# Substitutions in a nanobody directed at an acyl-CoA-binding protein

The target was the acyl-CoA-binding protein from Mycenaceae.

Target sequence: MAKEKFEAATEIAKNLPRHASLKRSGDDALYLYGYYMQATAGDNNTPRPGASLKAKWDAWNSAKGTPKEKACTMYVERVVKILTAAGDPESKRYLAQIEAAK

Starting nanobody, numbered sequentially rather than by an antibody scheme: EVQLLESGGGLVQPGGSLRLSCAASGRTSSIAETGWFRQAPGKGREFVATIPWLFDLTYYGDSVKGRFTISRDNSKNTAYLQMNSLRAEDTAVYYCAAAATVSLDTDSEKVYTYWGQGTQVTVSS

The two are predicted to dock like this:
């Protein structure tokens, strides 16, 4: 259930940059990255890197301790929040795809 | 299997601009990240820029930050590197690379599975 919705949301996220009426903030991008890494790789046990990667590392590290199944849910809920805020017909179709995933 | 094809290299004067393209074909749905690296004669490969396909989290090497912009067009499976204010030090073979997994260390060539053949950029007066 959570895994199937996570996979649907991940595929939809690939299309979001093309979506002309939807502009994700840097905070959304980092949140999605962090929970994606938590869901797929688990806890961040790596040393904090230099300047160019700090934001990604911090985003992943802030999800530390979240079980992988819950990390999938966190990711999906944020994609849903982004699409709901956009509210246009394409976003509504994406929302239906996520909801229909089993 | 993913194939990457670079284009747009050439000879340009200092201060000039070039736009490189990296067209992906094959199993393009498996691409998680596209990056650009460069190698000047006698030097190791240097990270230039990276763009994930899932997130709007672009990163640039310190030597190009502010002058180069990486972008992508998912409908064409193509990434671009806009290179402005070019300098002699930018002379190199530029390689497009693609990673199959989302990872942290996307400024490291180790995370990239697929590589193009490279395109020469020469900046000379």
């Amino acid at each position: 259930m959570a895994k199937e919705k996570f996979e649907a949301a991940t595929e939809i996220a690939k299309n979001l940059p093309r979506h002309a009426s939807l502009k994700r903030s840097g905070d959304d991008a980092l949140y999605l990255y962090g929970y994606y890494m938590q869901a797929t790789a688990g806890d961040n046990n790596t040393p904090r890197p230099g300047a160019s990667l700090k934001a990604k590392w911090d985003a992943w590290n802030s999800a530390k301790g979240t079980p992988k199944e819950k990390a999938c849910t966190m990711y999906v809920e944020r994609v849903v929040k982004i699409l709901t805020a956009a509210g246009d017909p394409e976003s509504k179709r994406y929302l239906a795809q996520i909801e229909a995933a089993k | 299997e993913v194939q990457l094809l670079e284009s747009g290299g050439g000879l340009v004067q200092p201060g000039g601009s070039l736009r490189l393209s990296c067209a992906a074909s094959g199993r393009t749905s498996s691409i998680a990240e596209t990056g650009w690296f460069r190698q000047a004669p006698g030097k190791g490969r240097e990270f230039v820029a990276t763009i994930p396909w899932l997130f709007d989290l672009t990163y640039y090497g310190d030597s190009v930050k502010g002058r180069f912009t990486i972008s992508r067009d998912n409908s064409k499976n193509t990434a671009y590197l806009q290179m402005n204010s070019l300098r002699a030090e930018d002379t190199a073979v530029y390689y497009c690379a693609a990673a199959a997994t989302v990872s942290l260390d996307t400024d490291s060539e180790k995370v990239y599975t697929y590589w193009g053949q490279g395109t020469q950029v020469t900046v000379s007066s």

All structures and outcomes were computed predictions, and none was tested by experiment.

## The CDR2 and CDR3 loops

The first mutant carried leucine in place of Pro52, tyrosine in place of Trp53, proline in place of Asp105 and leucine in place of Asp107. Pro52 had no steady partner, Trp53 grazed target Ala13 and Lys14, and both aspartates met target Leu53, Asp105 only faintly. The calculation disfavored the mutant, and the starting design remained the baseline. No reliable pose emerged to show why.

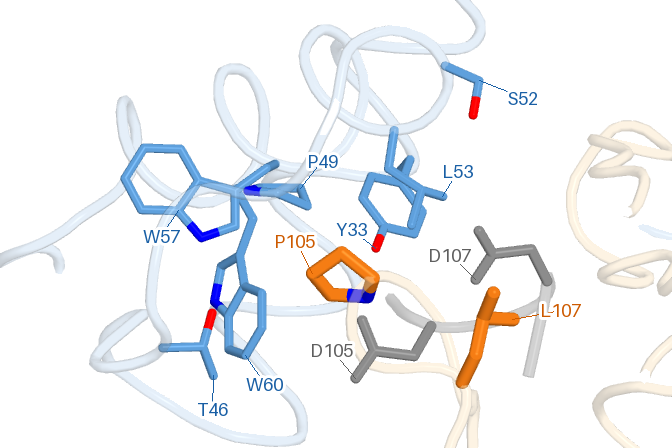
Proline in place of Asp105 and leucine in place of Asp107 near target Leu53, with old side chains gray, new ones orange and target residues blue. Only one of the repeated predictions is pictured each time, with dashes for its possible hydrogen bonds; only those that persist from model to model count as bonds in the text.

Isoleucine in place of Tyr59 removed a ring that lay against target Ser52 and Lys56. This mutant scored as superior and became the baseline. Ile59 retained only Lys56, which binder Leu57 ceased to touch, so the contacts did not explain the gain.

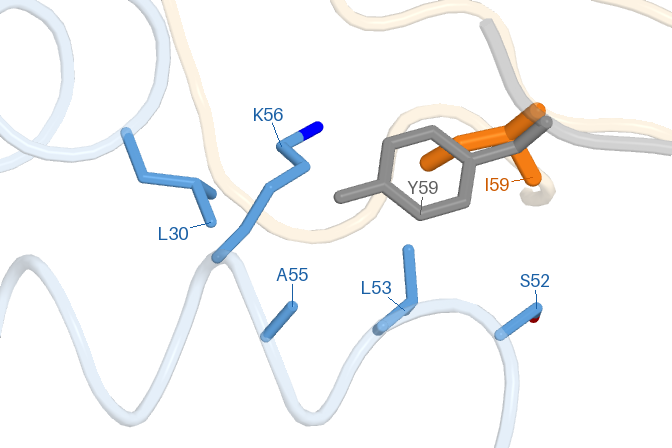
Isoleucine in place of Tyr59, beside target Ser52 and Lys56.

Histidine in place of Leu57 altered a side chain nestled among target Ala29, Leu30 and Tyr33. It was strongly disfavored. The complex could not be modelled confidently, perhaps because a polar ring suited this nonpolar patch poorly.

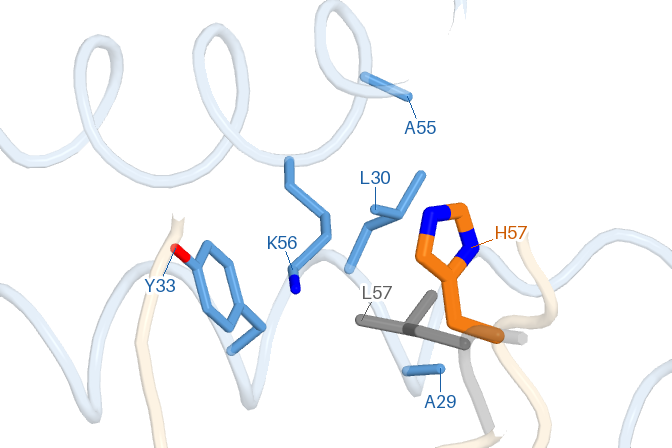
Histidine in place of Leu57, near target Ala29, Leu30 and Tyr33.

Tyrosine was next put in place of Leu104, which rested on target Lys56 and Trp57 and hydrogen-bonded to that lysine through its backbone. The result was inferior by the score. Tyr104 touched target Thr46, Trp57 and Trp60, and its backbone bonded to target Tyr33, suggesting that new aromatic contacts did not repay the loss of Lys56.

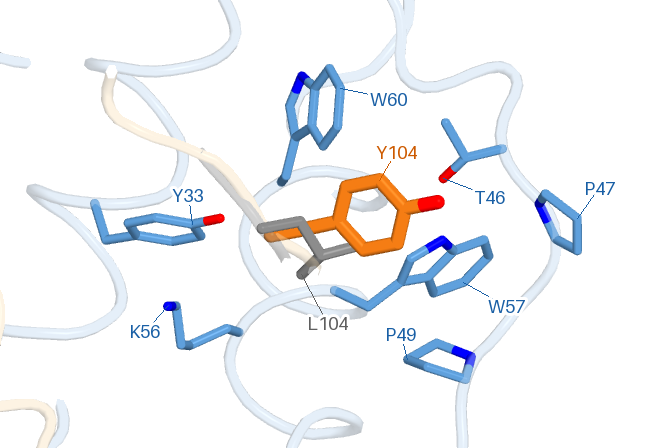
Tyrosine in place of Leu104, among target Thr46, Lys56, Trp57 and Trp60.

Leucine in place of Pro52, which lacked a steady target contact, was then tried alone. The calculation favored it, and it was carried forward. Leu52 only brushed target Tyr33, but binder Phe55 gained target Ala29, binder Leu57 regained target Lys56, and framework Arg72 hydrogen-bonded to the backbone of target Lys14. Removing the rigid proline may have let CDR2 settle more closely.

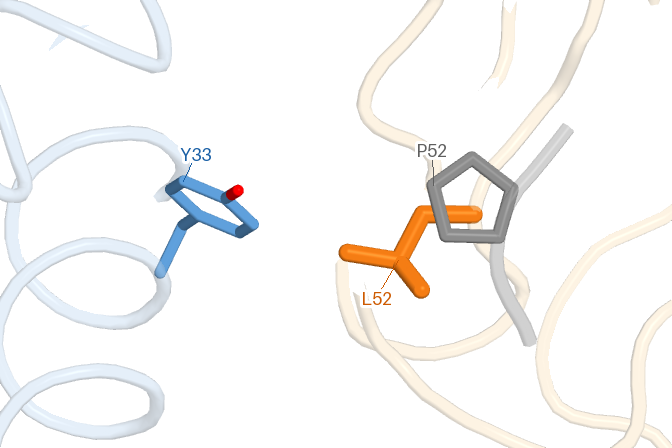
Leucine in place of Pro52, near target Tyr33.

## CDR1 and the hydrophobic center

Tryptophan in place of Ile31 enlarged a residue that grazed target Lys14. The score was essentially unchanged, and the baseline stood. Trp31 found no lasting partner, consistent with a peripheral position, although binder Val102 and Leu104 lost some packing.

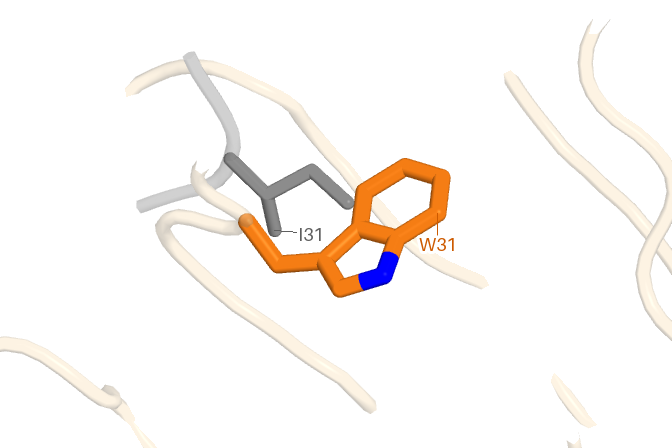
Tryptophan in place of Ile31, with no target residue close enough to draw.

Leucine in place of Phe55 was paired with isoleucine in place of Leu57. Phe55 had touched target Ala13, Ala29, Leu32 and Tyr75, while Leu57 had met target Ala29, Leu30, Tyr33 and Lys56. The pair scored as far inferior and yielded no dependable pose. Both residues stayed hydrophobic, so shape probably mattered at one or both sites.

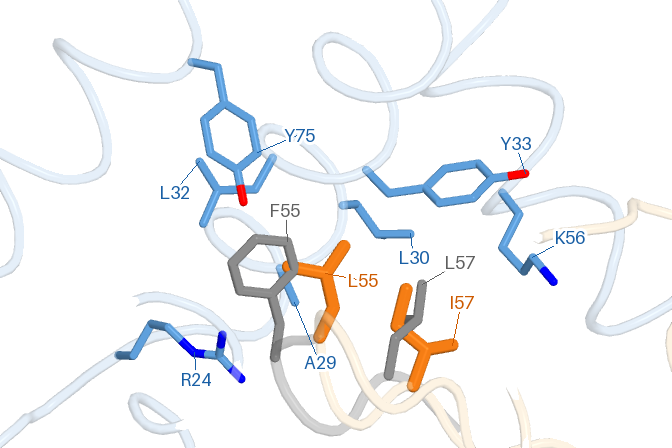
Leucine in place of Phe55 and isoleucine in place of Leu57, near target Ala29, Leu32 and Tyr33.

Alanine in place of Val102 shortened a side chain lying against target Tyr33 and Tyr36. This was disfavored by the calculation. Only a faint contact with Tyr36 survived, presumably because one methyl group could not span both rings.

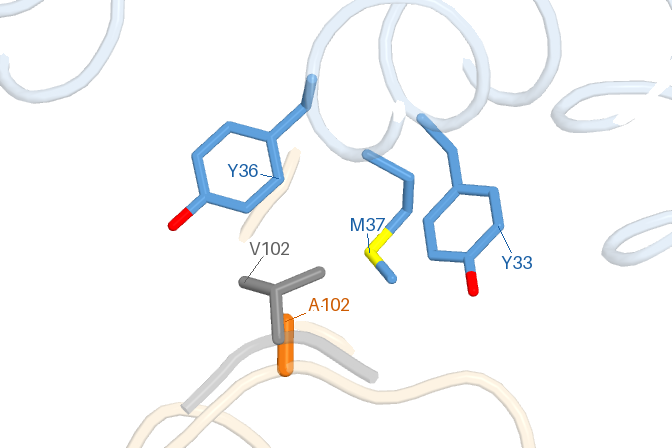
Alanine in place of Val102, facing target Tyr33, Tyr36 and Met37.

Tryptophan in place of Val102 brought a large ring to the same two tyrosines. By the score it was far inferior. Trp102 kept only target Tyr36, the nanobody shifted, and binder Leu104 lost its backbone bond to target Lys56. The site appeared too small for an indole.

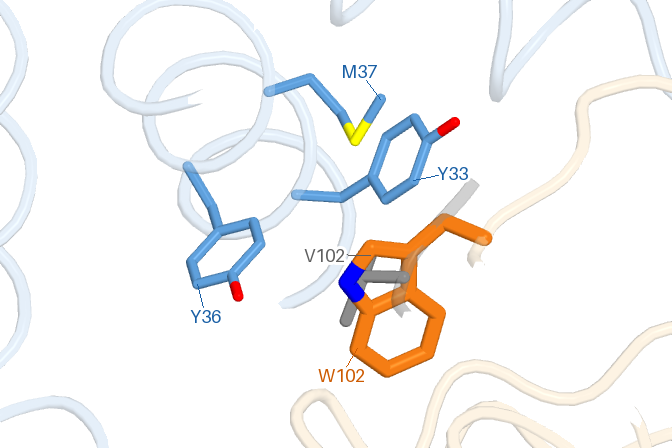
Tryptophan in place of Val102, facing target Tyr33, Tyr36 and Met37.

## The flanks at target Lys14 and Leu53

The next mutant combined leucine in place of Ala32, phenylalanine in place of Trp53, serine in place of Thr106 and leucine in place of Asp107. Ala32 had no steady partner, Trp53 grazed target Lys14, and Thr106 hydrogen-bonded to target Lys56. Asp107 bonded to target Ser52 and touched target Leu53. Favored by the calculation, the combination became the baseline.

Binder Leu32 and Phe53 now pressed against target Lys14, with Phe53 adding a backbone-to-backbone hydrogen bond. Ser106 preserved the bond to Lys56, and Leu107 covered Ser52 and Leu53. Added nonpolar packing on both flanks plausibly helped, although no single substitution could be credited.

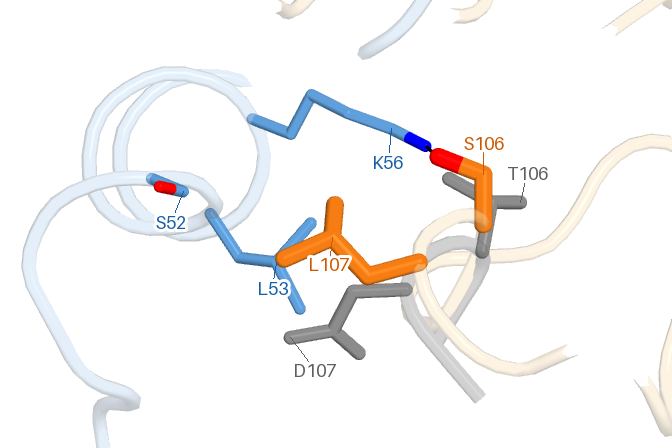
Leucine in place of Asp107 and serine in place of Thr106, beside target Ser52, Leu53 and Lys56.

Isoleucine was then put in place of both binder Leu32, which touched target Lys14, and Leu107, which touched target Ser52 and Leu53. The mutant was superior by the score and was adopted. Both positions kept their partners, while binder Asp56 gained a salt bridge to target Arg24 and binder Leu104 reached target Trp60. Branching nearer the backbone may have adjusted the loops.

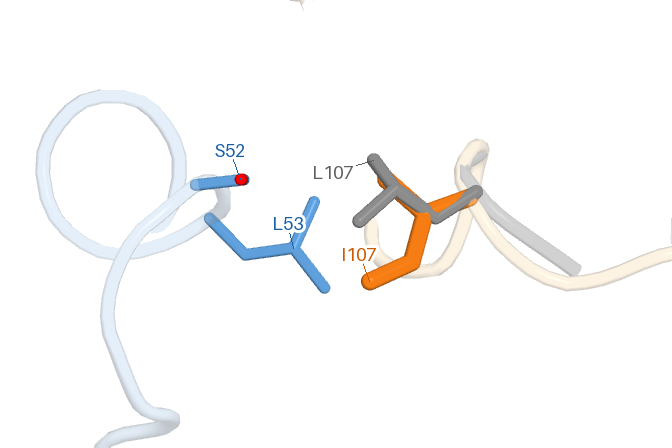
Isoleucine in place of Leu107, beside target Ser52 and Leu53.

Another mutant had aspartate in place of Ser29, tyrosine in place of Phe53, arginine in place of Leu104 and phenylalanine in place of Ser106. The first two positions had engaged target Lys14 and the others target Lys56, with Leu104 also against target Trp57 and Trp60. The calculation strongly disfavored it. In a displaced pose, Asp29 kept a backbone bond to Lys14, but Arg104 and Phe106 merely skimmed target Lys3, suggesting that CDR3 had lost its anchorage.

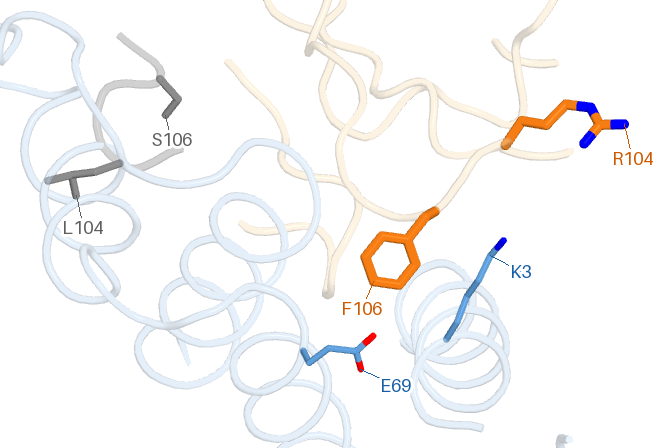
Arginine in place of Leu104 and phenylalanine in place of Ser106 near target Lys3 and Glu69, with the old binder overlaid on the new pose.

Histidine in place of Phe53 changed the ring resting on target Lys14. The calculation was about neutral, so phenylalanine stayed. His53 only brushed target Ala13 and Lys14, implying that close packing here contributed little.

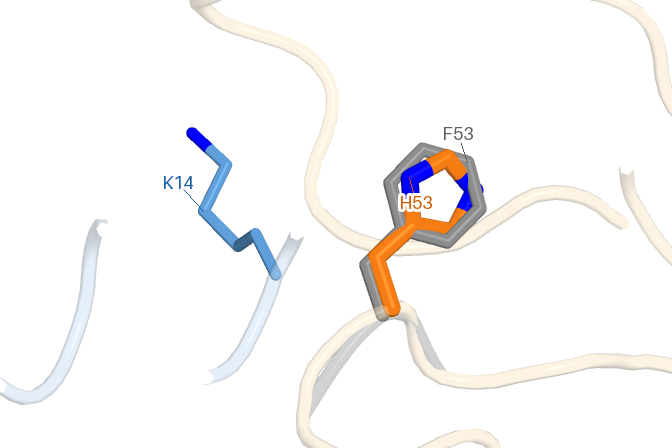
Histidine in place of Phe53, beside target Lys14.

## The helical face around target Tyr33 and Tyr36

Leucine in place of each of Phe53, Phe55 and Val102 was combined with alanine in place of Ser106. Phe53 had touched target Lys14, and Phe55 had occupied a pocket of target Leu16, Arg24, Asp28, Ala29, Leu32 and Ile82. Val102 had met target Tyr33, Tyr36 and Met37, and Ser106 had bonded to target Lys56. The mutant scored as markedly inferior.

Leu102 kept valine's partners, but position 53 loosened, Leu55 lost Arg24 and Ile82, and Ala106 lacked the bonding hydroxyl. Any of these changes might have contributed.

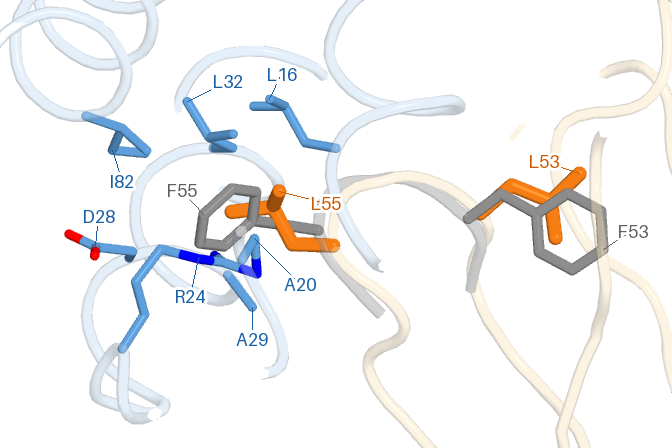
Leucine in place of both Phe55 and Phe53, with target Leu16, Arg24, Leu32 and Ile82.

Tryptophan in place of Phe53, tyrosine in place of Ile59 and aspartate in place of Ile107 restored starting residues, alongside threonine in place of Asp105. The outgoing residues had collectively touched target Lys14, Ser52, Leu53 and Lys56. This set was heavily disfavored. The nanobody moved, Trp53 reached target Tyr36, and Thr105 and Asp107 had no steady partners, so release of the Leu53 flank was a possible cause.

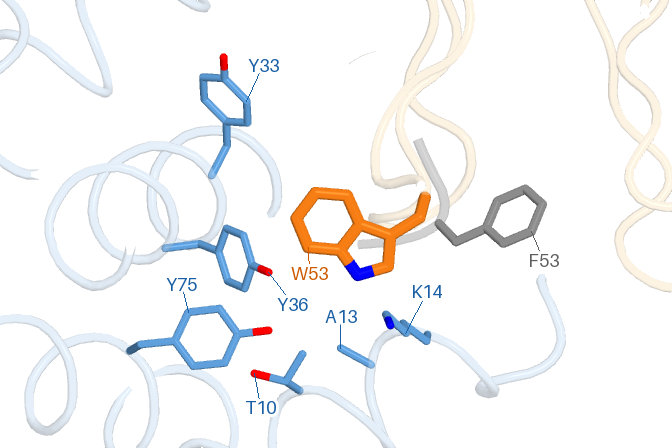
Tryptophan in place of Phe53, near target Lys14, Tyr33 and Tyr36.

Glutamine in place of Val102 introduced an amide where valine met target Tyr33, Tyr36 and Met37. The result was far inferior by the score. Gln102 retained both tyrosines but lost Met37, and burying a polar group probably added to the cost.

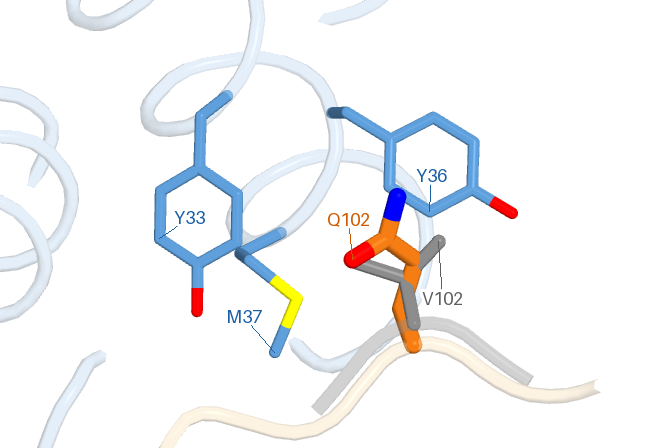
Glutamine in place of Val102, facing target Tyr33, Tyr36 and Met37.

Tyrosine in place of Leu57 accompanied glycine in place of Asp105. Leu57 had contacted target Ala29, Leu30, Tyr33 and Lys56, and Asp105 had leaned on target Leu53. The calculation disfavored the pair by a wide margin. In an altered pose, Tyr57 exchanged Tyr33 and Lys56 for target Gly26, while Gly105 made no lasting contact. The ring's bulk, a more flexible CDR3 or both may have been responsible.

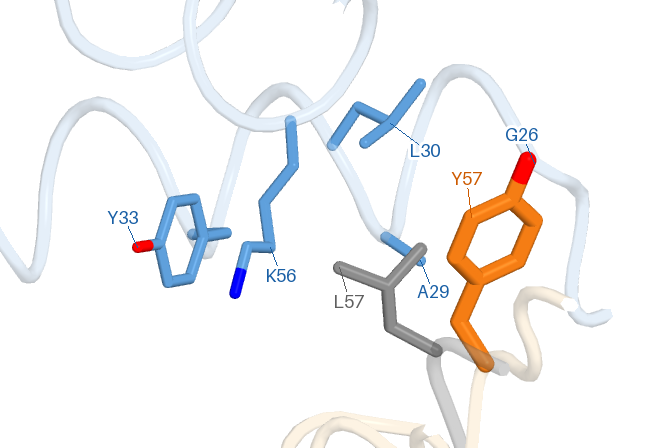
Tyrosine in place of Leu57, near target Gly26, Ala29, Leu30 and Tyr33.

## The interface as a whole

The best design carried Ile32, Leu52, Phe53, Ile59, Ser106 and Ile107. It was far superior to the start by the score, and its interface was predicted with confidence.

Final sequence: EVQLLESGGGLVQPGGSLRLSCAASGRTSSIIETGWFRQAPGKGREFVATILFLFDLTIYGDSVKGRFTISRDNSKNTAYLQMNSLRAEDTAVYYCAAAATVSLDSISEKVYTYWGQGTQVTVSS

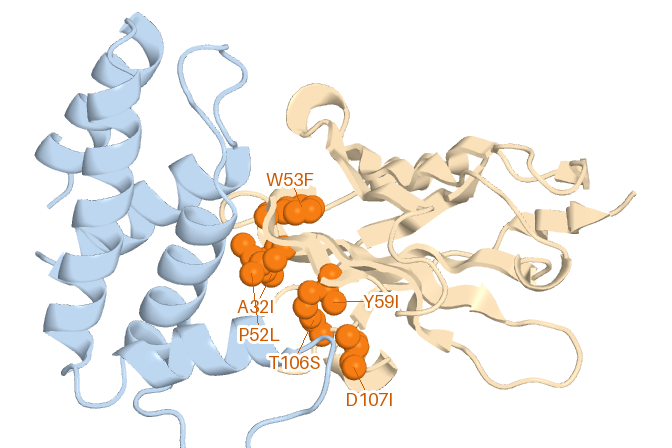
The final complex, with the target pale blue, the binder pale orange and side chains that differ from the start as orange spheres.

The predictions favored a closely fitted hydrophobic center on the binder: phenylalanine at 55 in the pocket by target Leu32, leucine at 57 against target Leu30 and Tyr33, valine at 102 against target Tyr33, Tyr36 and Met37, and leucine at 104 against target Trp57 and Trp60. Nearby, they preferred leucine to proline at binder position 52 and isoleucine to tyrosine at 59.

Isoleucines at binder positions 32 and 107, covering target Lys14 and Leu53, were favored too, though only in combination, while position 53 tolerated phenylalanine or histidine. The preferred model also held target Lys56 through Ser106 and the CDR3 backbone, target Lys14 through Ser29 and Arg72, and target Arg24 through Asp56. The predictions argued against polar or much larger side chains at binder positions 57, 102 and 104, against trimming Val102, and against combinations that removed the Phe55 ring.